The target is a bacterial protein containing the ligand-binding domain of the AsnC/Lrp transcription regulators: MIAFVLCKLVAGLEQKAIQQIKSVRGVKDVYLTFGGWDAVLVAESDTIDKLSGLIVREVRGIHGVQTTETLVTTNL

The starting binder is a nanobody: QVQLVESGGGLVQAGGSLRLSCAASGRTLSNFLVGWFRRAPGKEREFVATILVSSGSTFYTDSVKGRFTISRDHAKNTVSLQMNSLRPEDTAVYYCAALDLSEKYFGSGLFDYWGQGTRVTVSA

Computed backbone of the complex, before any changes:
Amino acid sequence: MIAFVLCKLVAGLEQKAIQQIKSVRGVKDVYLTFGGWDAVLVAESDTIDKLSGLIVREVRGIHGVQTTETLVTTNL
Amino acid sequence: QVQLVESGGGLVQAGGSLRLSCAASGRTLSNFLVGWFRRAPGKEREFVATILVSSGSTFYTDSVKGRFTISRDHAKNTVSLQMNSLRPEDTAVYYCAALDLSEKYFGSGLFDYWGQGTRVTVSA
Repeated sequence: MIAFVLCKLVAGLEQKAIQQIKSVRGVKDVYLTFGGWDAVLVAESDTIDKLSGLIVREVRGIHGVQTTETLVTTNL
Repeated sequence: QVQLVESGGGLVQAGGSLRLSCAASGRTLSNFLVGWFRRAPGKEREFVATILVSSGSTFYTDSVKGRFTISRDHAKNTVSLQMNSLRPEDTAVYYCAALDLSEKYFGSGLFDYWGQGTRVTVSA
């Protein structure tokens, strides 16, 4: 399944945070944005539980990541 | 608010091409994440492709890579999906969806805006 994870990043730490986010297993790509959110991640996971528990928590643990919100693309 | 209208669906033979269009009204898509989703008969809605309209960065599901291209037109405020080398398995109702990245997001877990869908039928 593919999910999009919206991130707010700490000012001044964006590049470092993005490099670490890119190394998280399951993160397929990262794009910088502007406005209410700072980055959009493309994540792939077998299940919602794995996505929420592993990918999102690992991303939230990165220095420079403040807030995340997940958009799931399955079973609408 | 934003309203999305899909067009360009139809009947096509396998190996053929179609171009879907998603026209937005109400607001420009300049700071939106826009995606195409599809629902085949008896199946769950699945992700096809997205574009980050501000940068033009794209992502595709594996089954359409090399065959489908998502693109944007700032002047027309549209996002398009060029579908080449179509297969019967691509038969579905295709939906355009959009998320405003300039707003605070309150955790619905879904794209905020959806079109009505356009039907694509690929005959063998």

Numbering runs sequentially along each chain, without an antibody scheme. Residues are the binder's unless marked as the target's.

The site spans strands carrying target I2, F4, L6, Y31, V40, V42 and L71, with loops at target T33–W37 and T73–N75. Framework residues and all three CDR loops meet it. Structures and changes in binding alike are computed here, not measured.

## Step 1

The substitutions are S102→D, K104→E and L110→E, all in CDR3. S102 and K104 graze the target G35–W37 stretch, and L110 rests on target L76. Carrying all three, the binder forms a stronger predicted interaction than the start and becomes the running best.

The new residues make only glancing contacts. The added negative charge may help, but the contacts do not explain the gain.

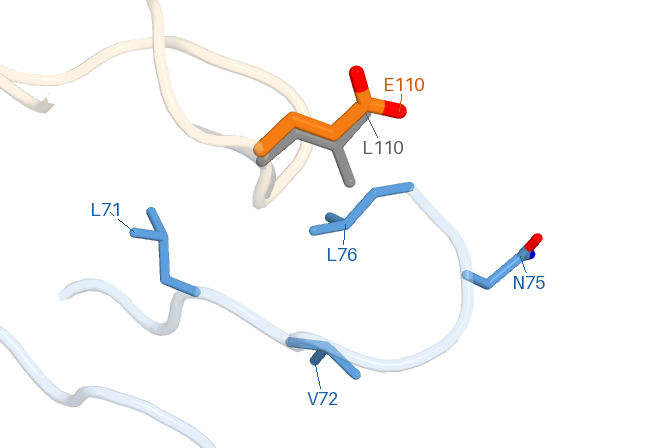
L110→E near target L71, V72, N75 and L76, with the old side chain gray, the new one orange and target residues blue. Here and below, any dashes link polar atoms that lie close in one sampled model; a bond that most other predictions lack is treated as absent in the text.

## Step 2

T58 in CDR2 hydrogen-bonds through its backbone to target Y31. Entry for T58→H: no predicted change from the running best, so T58 stays. H58 keeps the bond, which presumably depends little on the side chain.

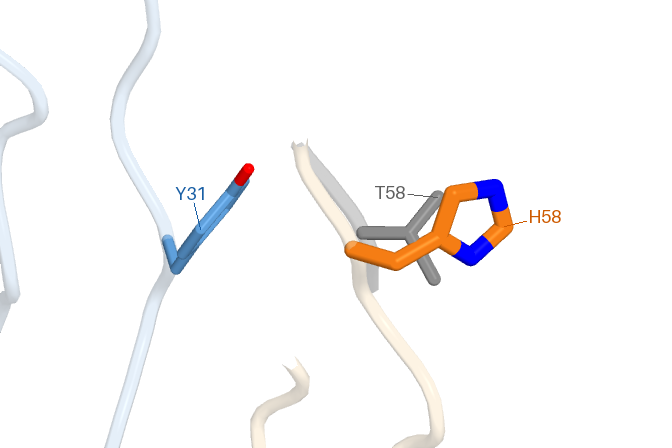
T58→H beside target Y31.

## Step 3

CDR3 takes L101→S, Y105→I and G109→I. L101 lies against target T33 and V40, and Y105 against target L6, E69 and L71. The backbones of L101 and G109 bond to target G36 and V72, respectively. Predicted affinity turns out far lower, and the set is dropped.

No reliable binding arrangement emerges. Lost packing or crowding at the former glycine could be responsible.

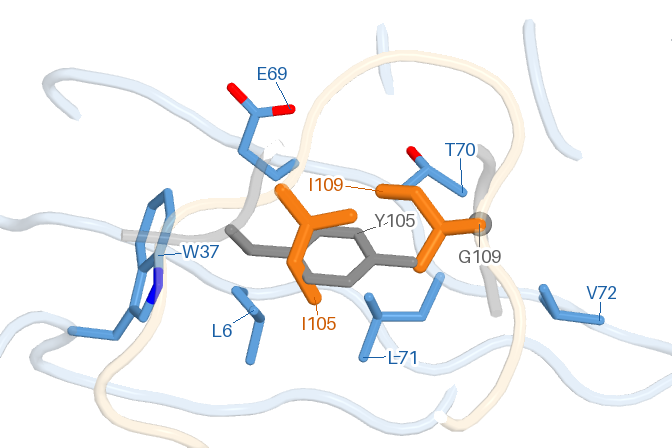
Y105→I and G109→I with target L6, W37, E69, L71 and V72.

## Step 4

S57 in CDR2 sits against target Y31. Carrying S57→G, the binder roughly matches the running best in predicted binding, and S57 stays.

G57 hardly reaches target Y31, and F59 loses its backbone bond to that residue. A new hydrogen bond from binder N31 to target T33 may compensate.

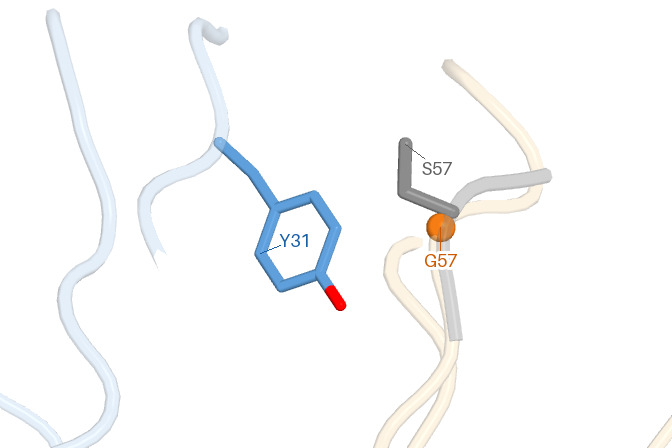
S57→G beside target Y31.

## Step 5

F59 in CDR2 covers target I2, K28, Y31 and V42. Entry for F59→D: a large predicted regression, not kept. The variant cannot be placed with confidence, probably because a small, charged side chain suits this largely nonpolar patch poorly.

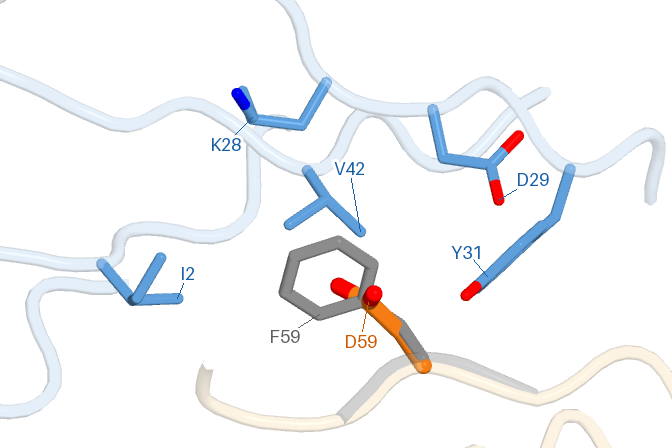
F59→D laid onto the earlier design's pose, with target I2, K28, D29, Y31 and V42.

## Step 6

CDR2 takes L52→I, S57→A and F59→I. L52 touches target T33, S57 touches target Y31, and F59 covers the patch just described. Computed affinity turns out about unchanged, and the set is left behind.

I52 adds target Y31, which A57 also touches, while I59 trades target I2 and K28 for target F4. Framework contacts grow, but T58 loses its bond and F111 leaves target F4. Gains and losses may cancel.

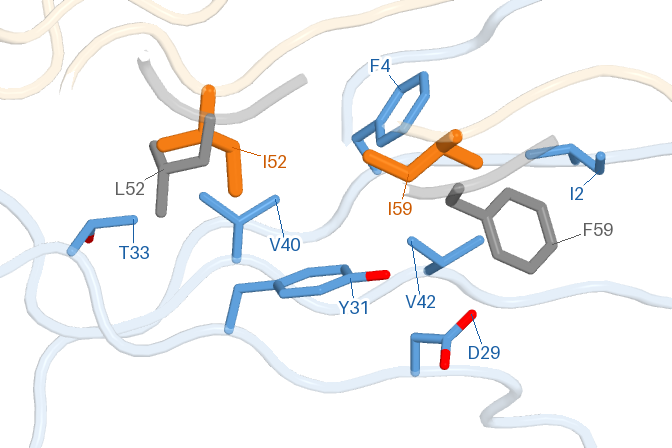
F59→I and L52→I with target I2, F4, Y31, T33 and V42.

## Step 7

L99 in CDR3 contacts target L6 and L71. With L99→I, the modelled interaction is about level with the running best, so L99 stays. I99 retains only target L71, suggesting some tolerance in side-chain shape here.

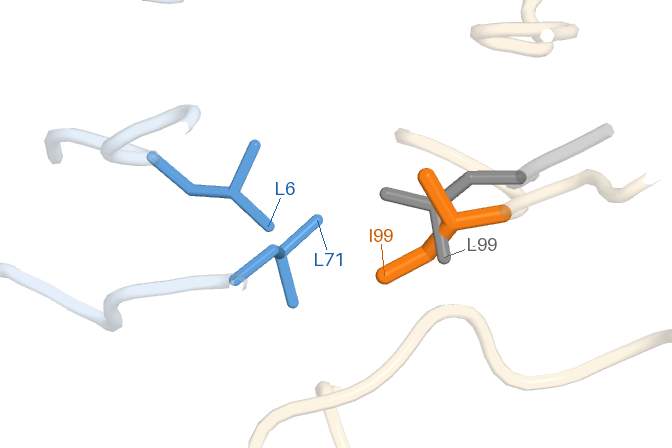
L99→I with target L6 and L71.

## Step 8

E110 in CDR3 brushes target L71, N75 and L76. Entry for E110→M: essentially no predicted change, and E110 stays. M110 only skims target L71, so it probably buries little nonpolar surface.

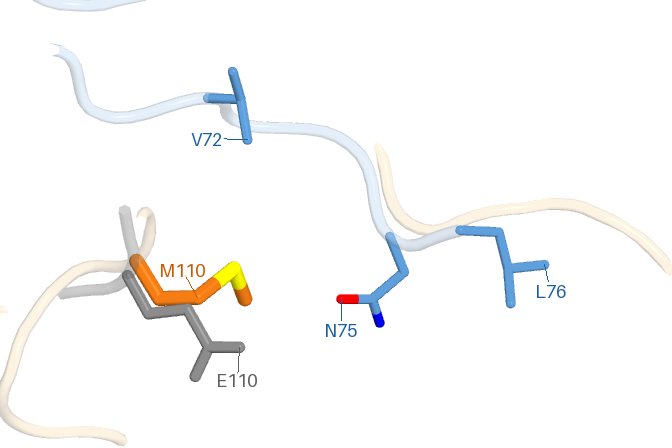
E110→M near target V72, N75 and L76.

## Step 9

T50 in CDR2 rests against target F4. Predicted affinity following T50→V turns out higher, making this the running best.

V50 meets the same ring, although F59 loses its backbone bond to target Y31. Valine replaces a hydroxyl with a methyl at nearly the same size, which likely suits an aromatic neighbour better.

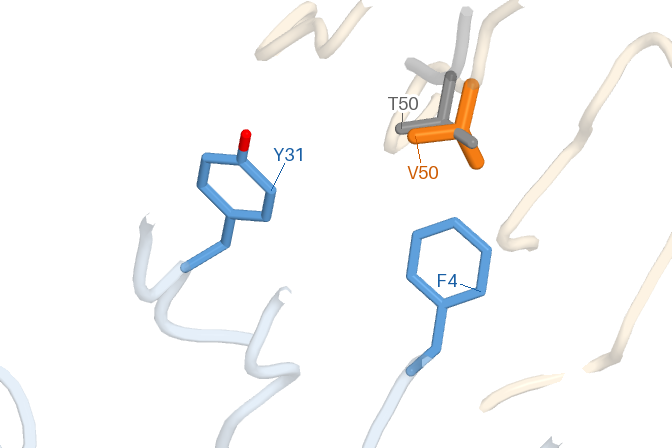
T50→V with target F4 and Y31.

## Step 10

L52 touches target T33. Carrying L52→I as its only new substitution, the binder forms a stronger modelled interaction, and the change is kept.

I52 contacts both target Y31 and T33, and E104 gains a salt bridge to target K8. Branching nearer the backbone may fit this surface better.

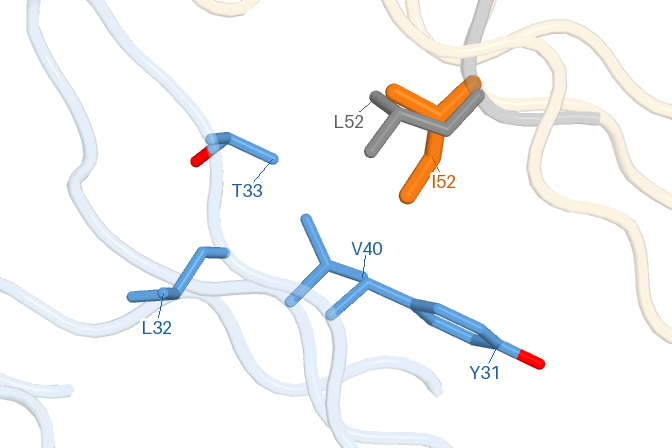
L52→I with target Y31, L32, T33 and V40.

## Step 11

I52 now spans target Y31 and T33. Entry for I52→F: no appreciable predicted change, so I52 stays. F52 also reaches target V40, so there appears to be room for a ring but little benefit from it.

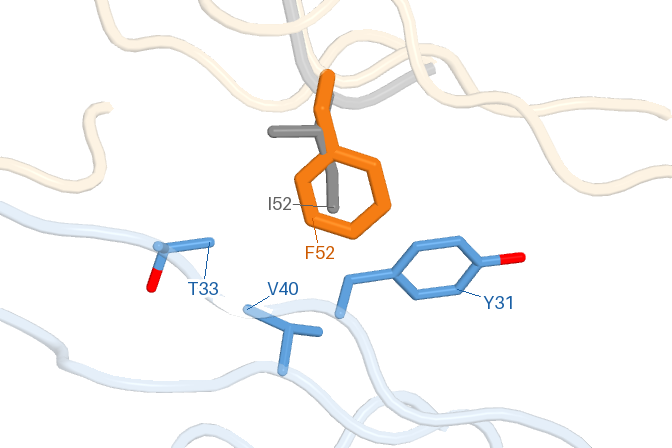
I52→F with target Y31, T33 and V40.

## Step 12

The substitutions are S57→R, F59→I and D102→T. S57 meets target Y31, F59 lies on target K28 and V42, and D102 skirts target F34–G36. Expected affinity turns out far lower, and none is kept.

R57 and I59 both touch target Y31, I59 leaves target K28, and T102 gains a backbone bond to target G36. Binder N31 and T58 lose their hydrogen bonds to the target. These losses may matter, but no single substitution can be blamed.

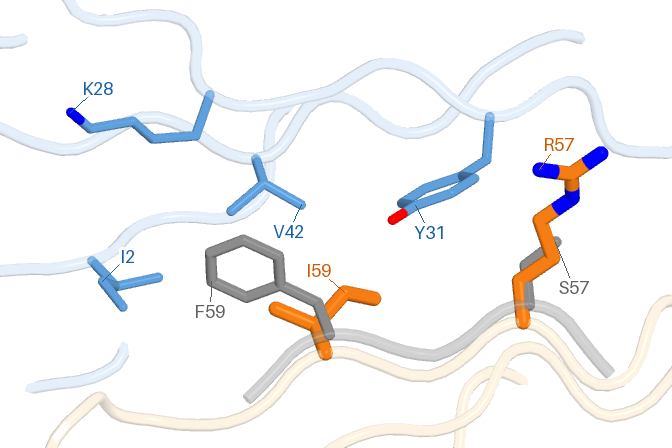
F59→I and S57→R with target I2, K28, Y31 and V42.

## Step 13

Each CDR takes one substitution: L33→I, T58→A and E103→R. L33 contacts target F4, while the backbones of T58 and E103 bond to target Y31 and W37, respectively. Carrying these, the binder forms a weaker predicted interaction, and the running best stands.

I33 shifts to target V40, and A58 keeps its bond. R103 forms a salt bridge with target E69, while E104 loses its own with target K8. Leaving target F4 and W37 may contribute, though the effects cannot be separated.

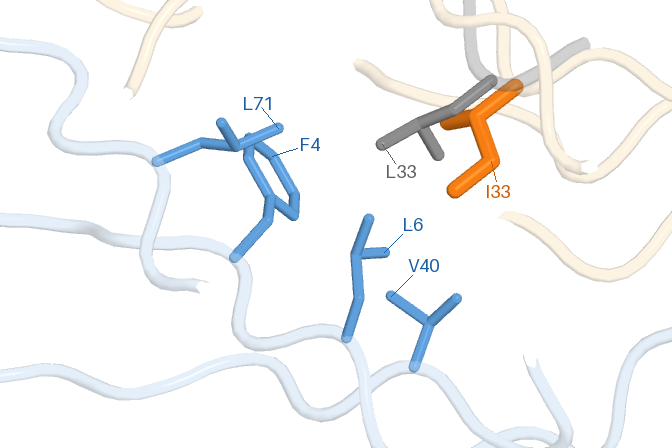
L33→I with target F4, L6, V40 and L71.

## Step 14

The substitutions are S57→D, Y105→E and F106→L. S57 touches target Y31, Y105 covers target L6, W37, E69 and L71, and F106 has no steady contact. Entry for the trio: a predicted improvement, carried forward.

D57 stays on target Y31. E105 merely brushes target W37, while L106 takes over target L6, E69 and L71. E104 swaps its salt bridge to target K8 for a backbone bond, and L99 leaves target L71. CDR3 may settle better with leucine on this patch, but the credit belongs to the set.

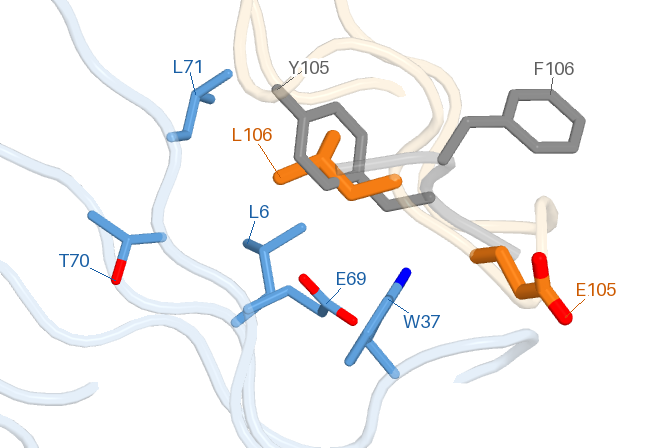
F106→L and Y105→E with target L6, W37, E69 and L71.

## Step 15

F111 in CDR3 lies against target F4 and L71. Predicted affinity following F111→S turns out far lower, and F111 stays. No dependable pose results, plausibly because small, polar serine leaves a gap between these hydrophobic residues.

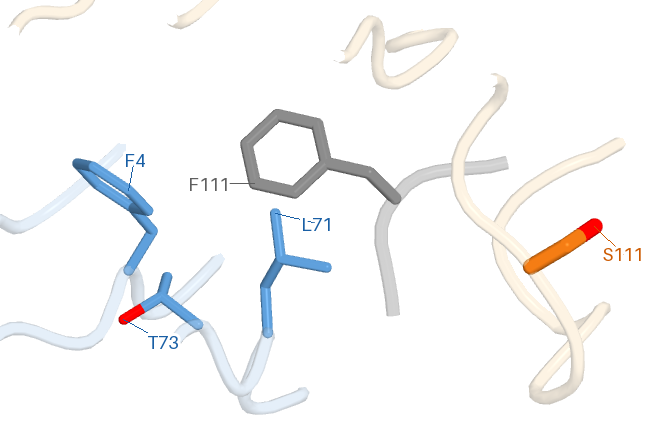
F111→S laid onto the earlier design's pose, with target F4, L71 and T73.

## Step 16

L101 in CDR3 contacts target T33 and bonds backbone to backbone with target G36. Carrying L101→I, the binder forms a much weaker modelled interaction, so L101 stays.

I101 keeps target T33, but its backbone bond moves to target W37, and binder N31 and S54 both lose target F34. The branch near the backbone may shift how the binder sits against this loop.

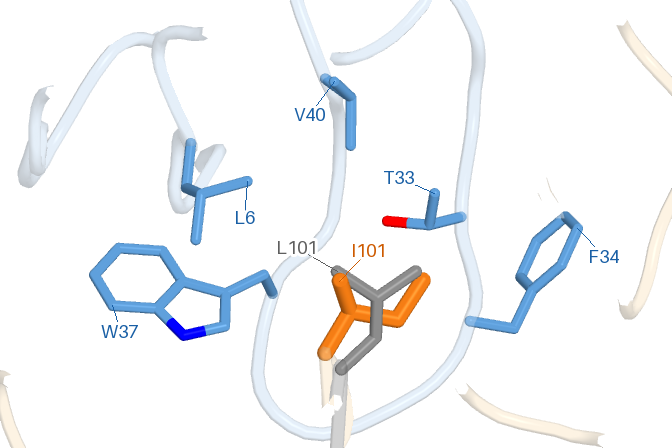
L101→I with target L6, T33, F34, W37 and V40.

## Step 17

F59 rests on target K28 and V42. Entry for F59→V: a predicted regression, not kept.

V59 touches target F4, Y31 and V42, but T58 loses its bond and F111 leaves target F4. The shorter side chain may reach the surface only by displacing other contacts.

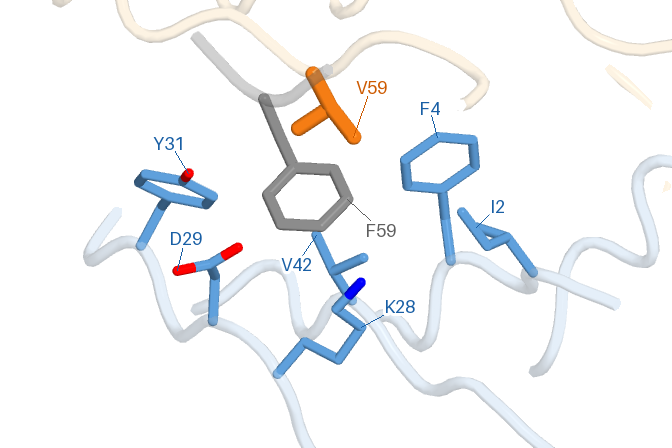
F59→V with target I2, F4, K28, Y31 and V42.

## The resulting design

The overall best is the design from step 14: QVQLVESGGGLVQAGGSLRLSCAASGRTLSNFLVGWFRRAPGKEREFVAVIIVSSGDTFYTDSVKGRFTISRDHAKNTVSLQMNSLRPEDTAVYYCAALDLDEEELGSGEFDYWGQGTRVTVSA

It carries T50→V, L52→I, S57→D, S102→D, K104→E, Y105→E, F106→L and L110→E, and is predicted to bind far better than the start.

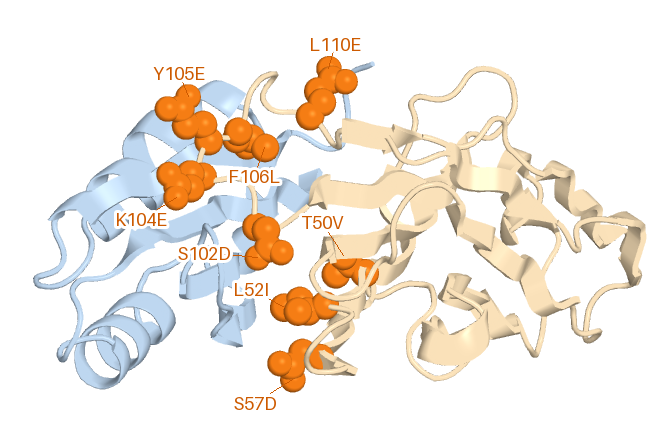
The whole final complex, target pale blue and binder pale orange, with side chains that differ from the start as orange spheres.

The predictions favor nonpolar cover over the target's strands: valine at 50 on target F4, isoleucine or phenylalanine at 52 on target Y31 and T33, F59 on target K28 and V42, and F111 on target F4 and L71. L106 covers target L6 and L71, though its contribution is not isolated. Backbone hydrogen bonds from positions 58, 101, 103, 104 and 109 complete the interface, with leucine strongly preferred to isoleucine at 101.

Positions 57, 58 and 110 tolerate some variety, and acidic residues at 57, 102, 104, 105 and 110 are favored within the sets tested. The predictions argue against small polar or charged replacements for F59 and F111, valine at 59, and assuming that leucine and isoleucine are interchangeable.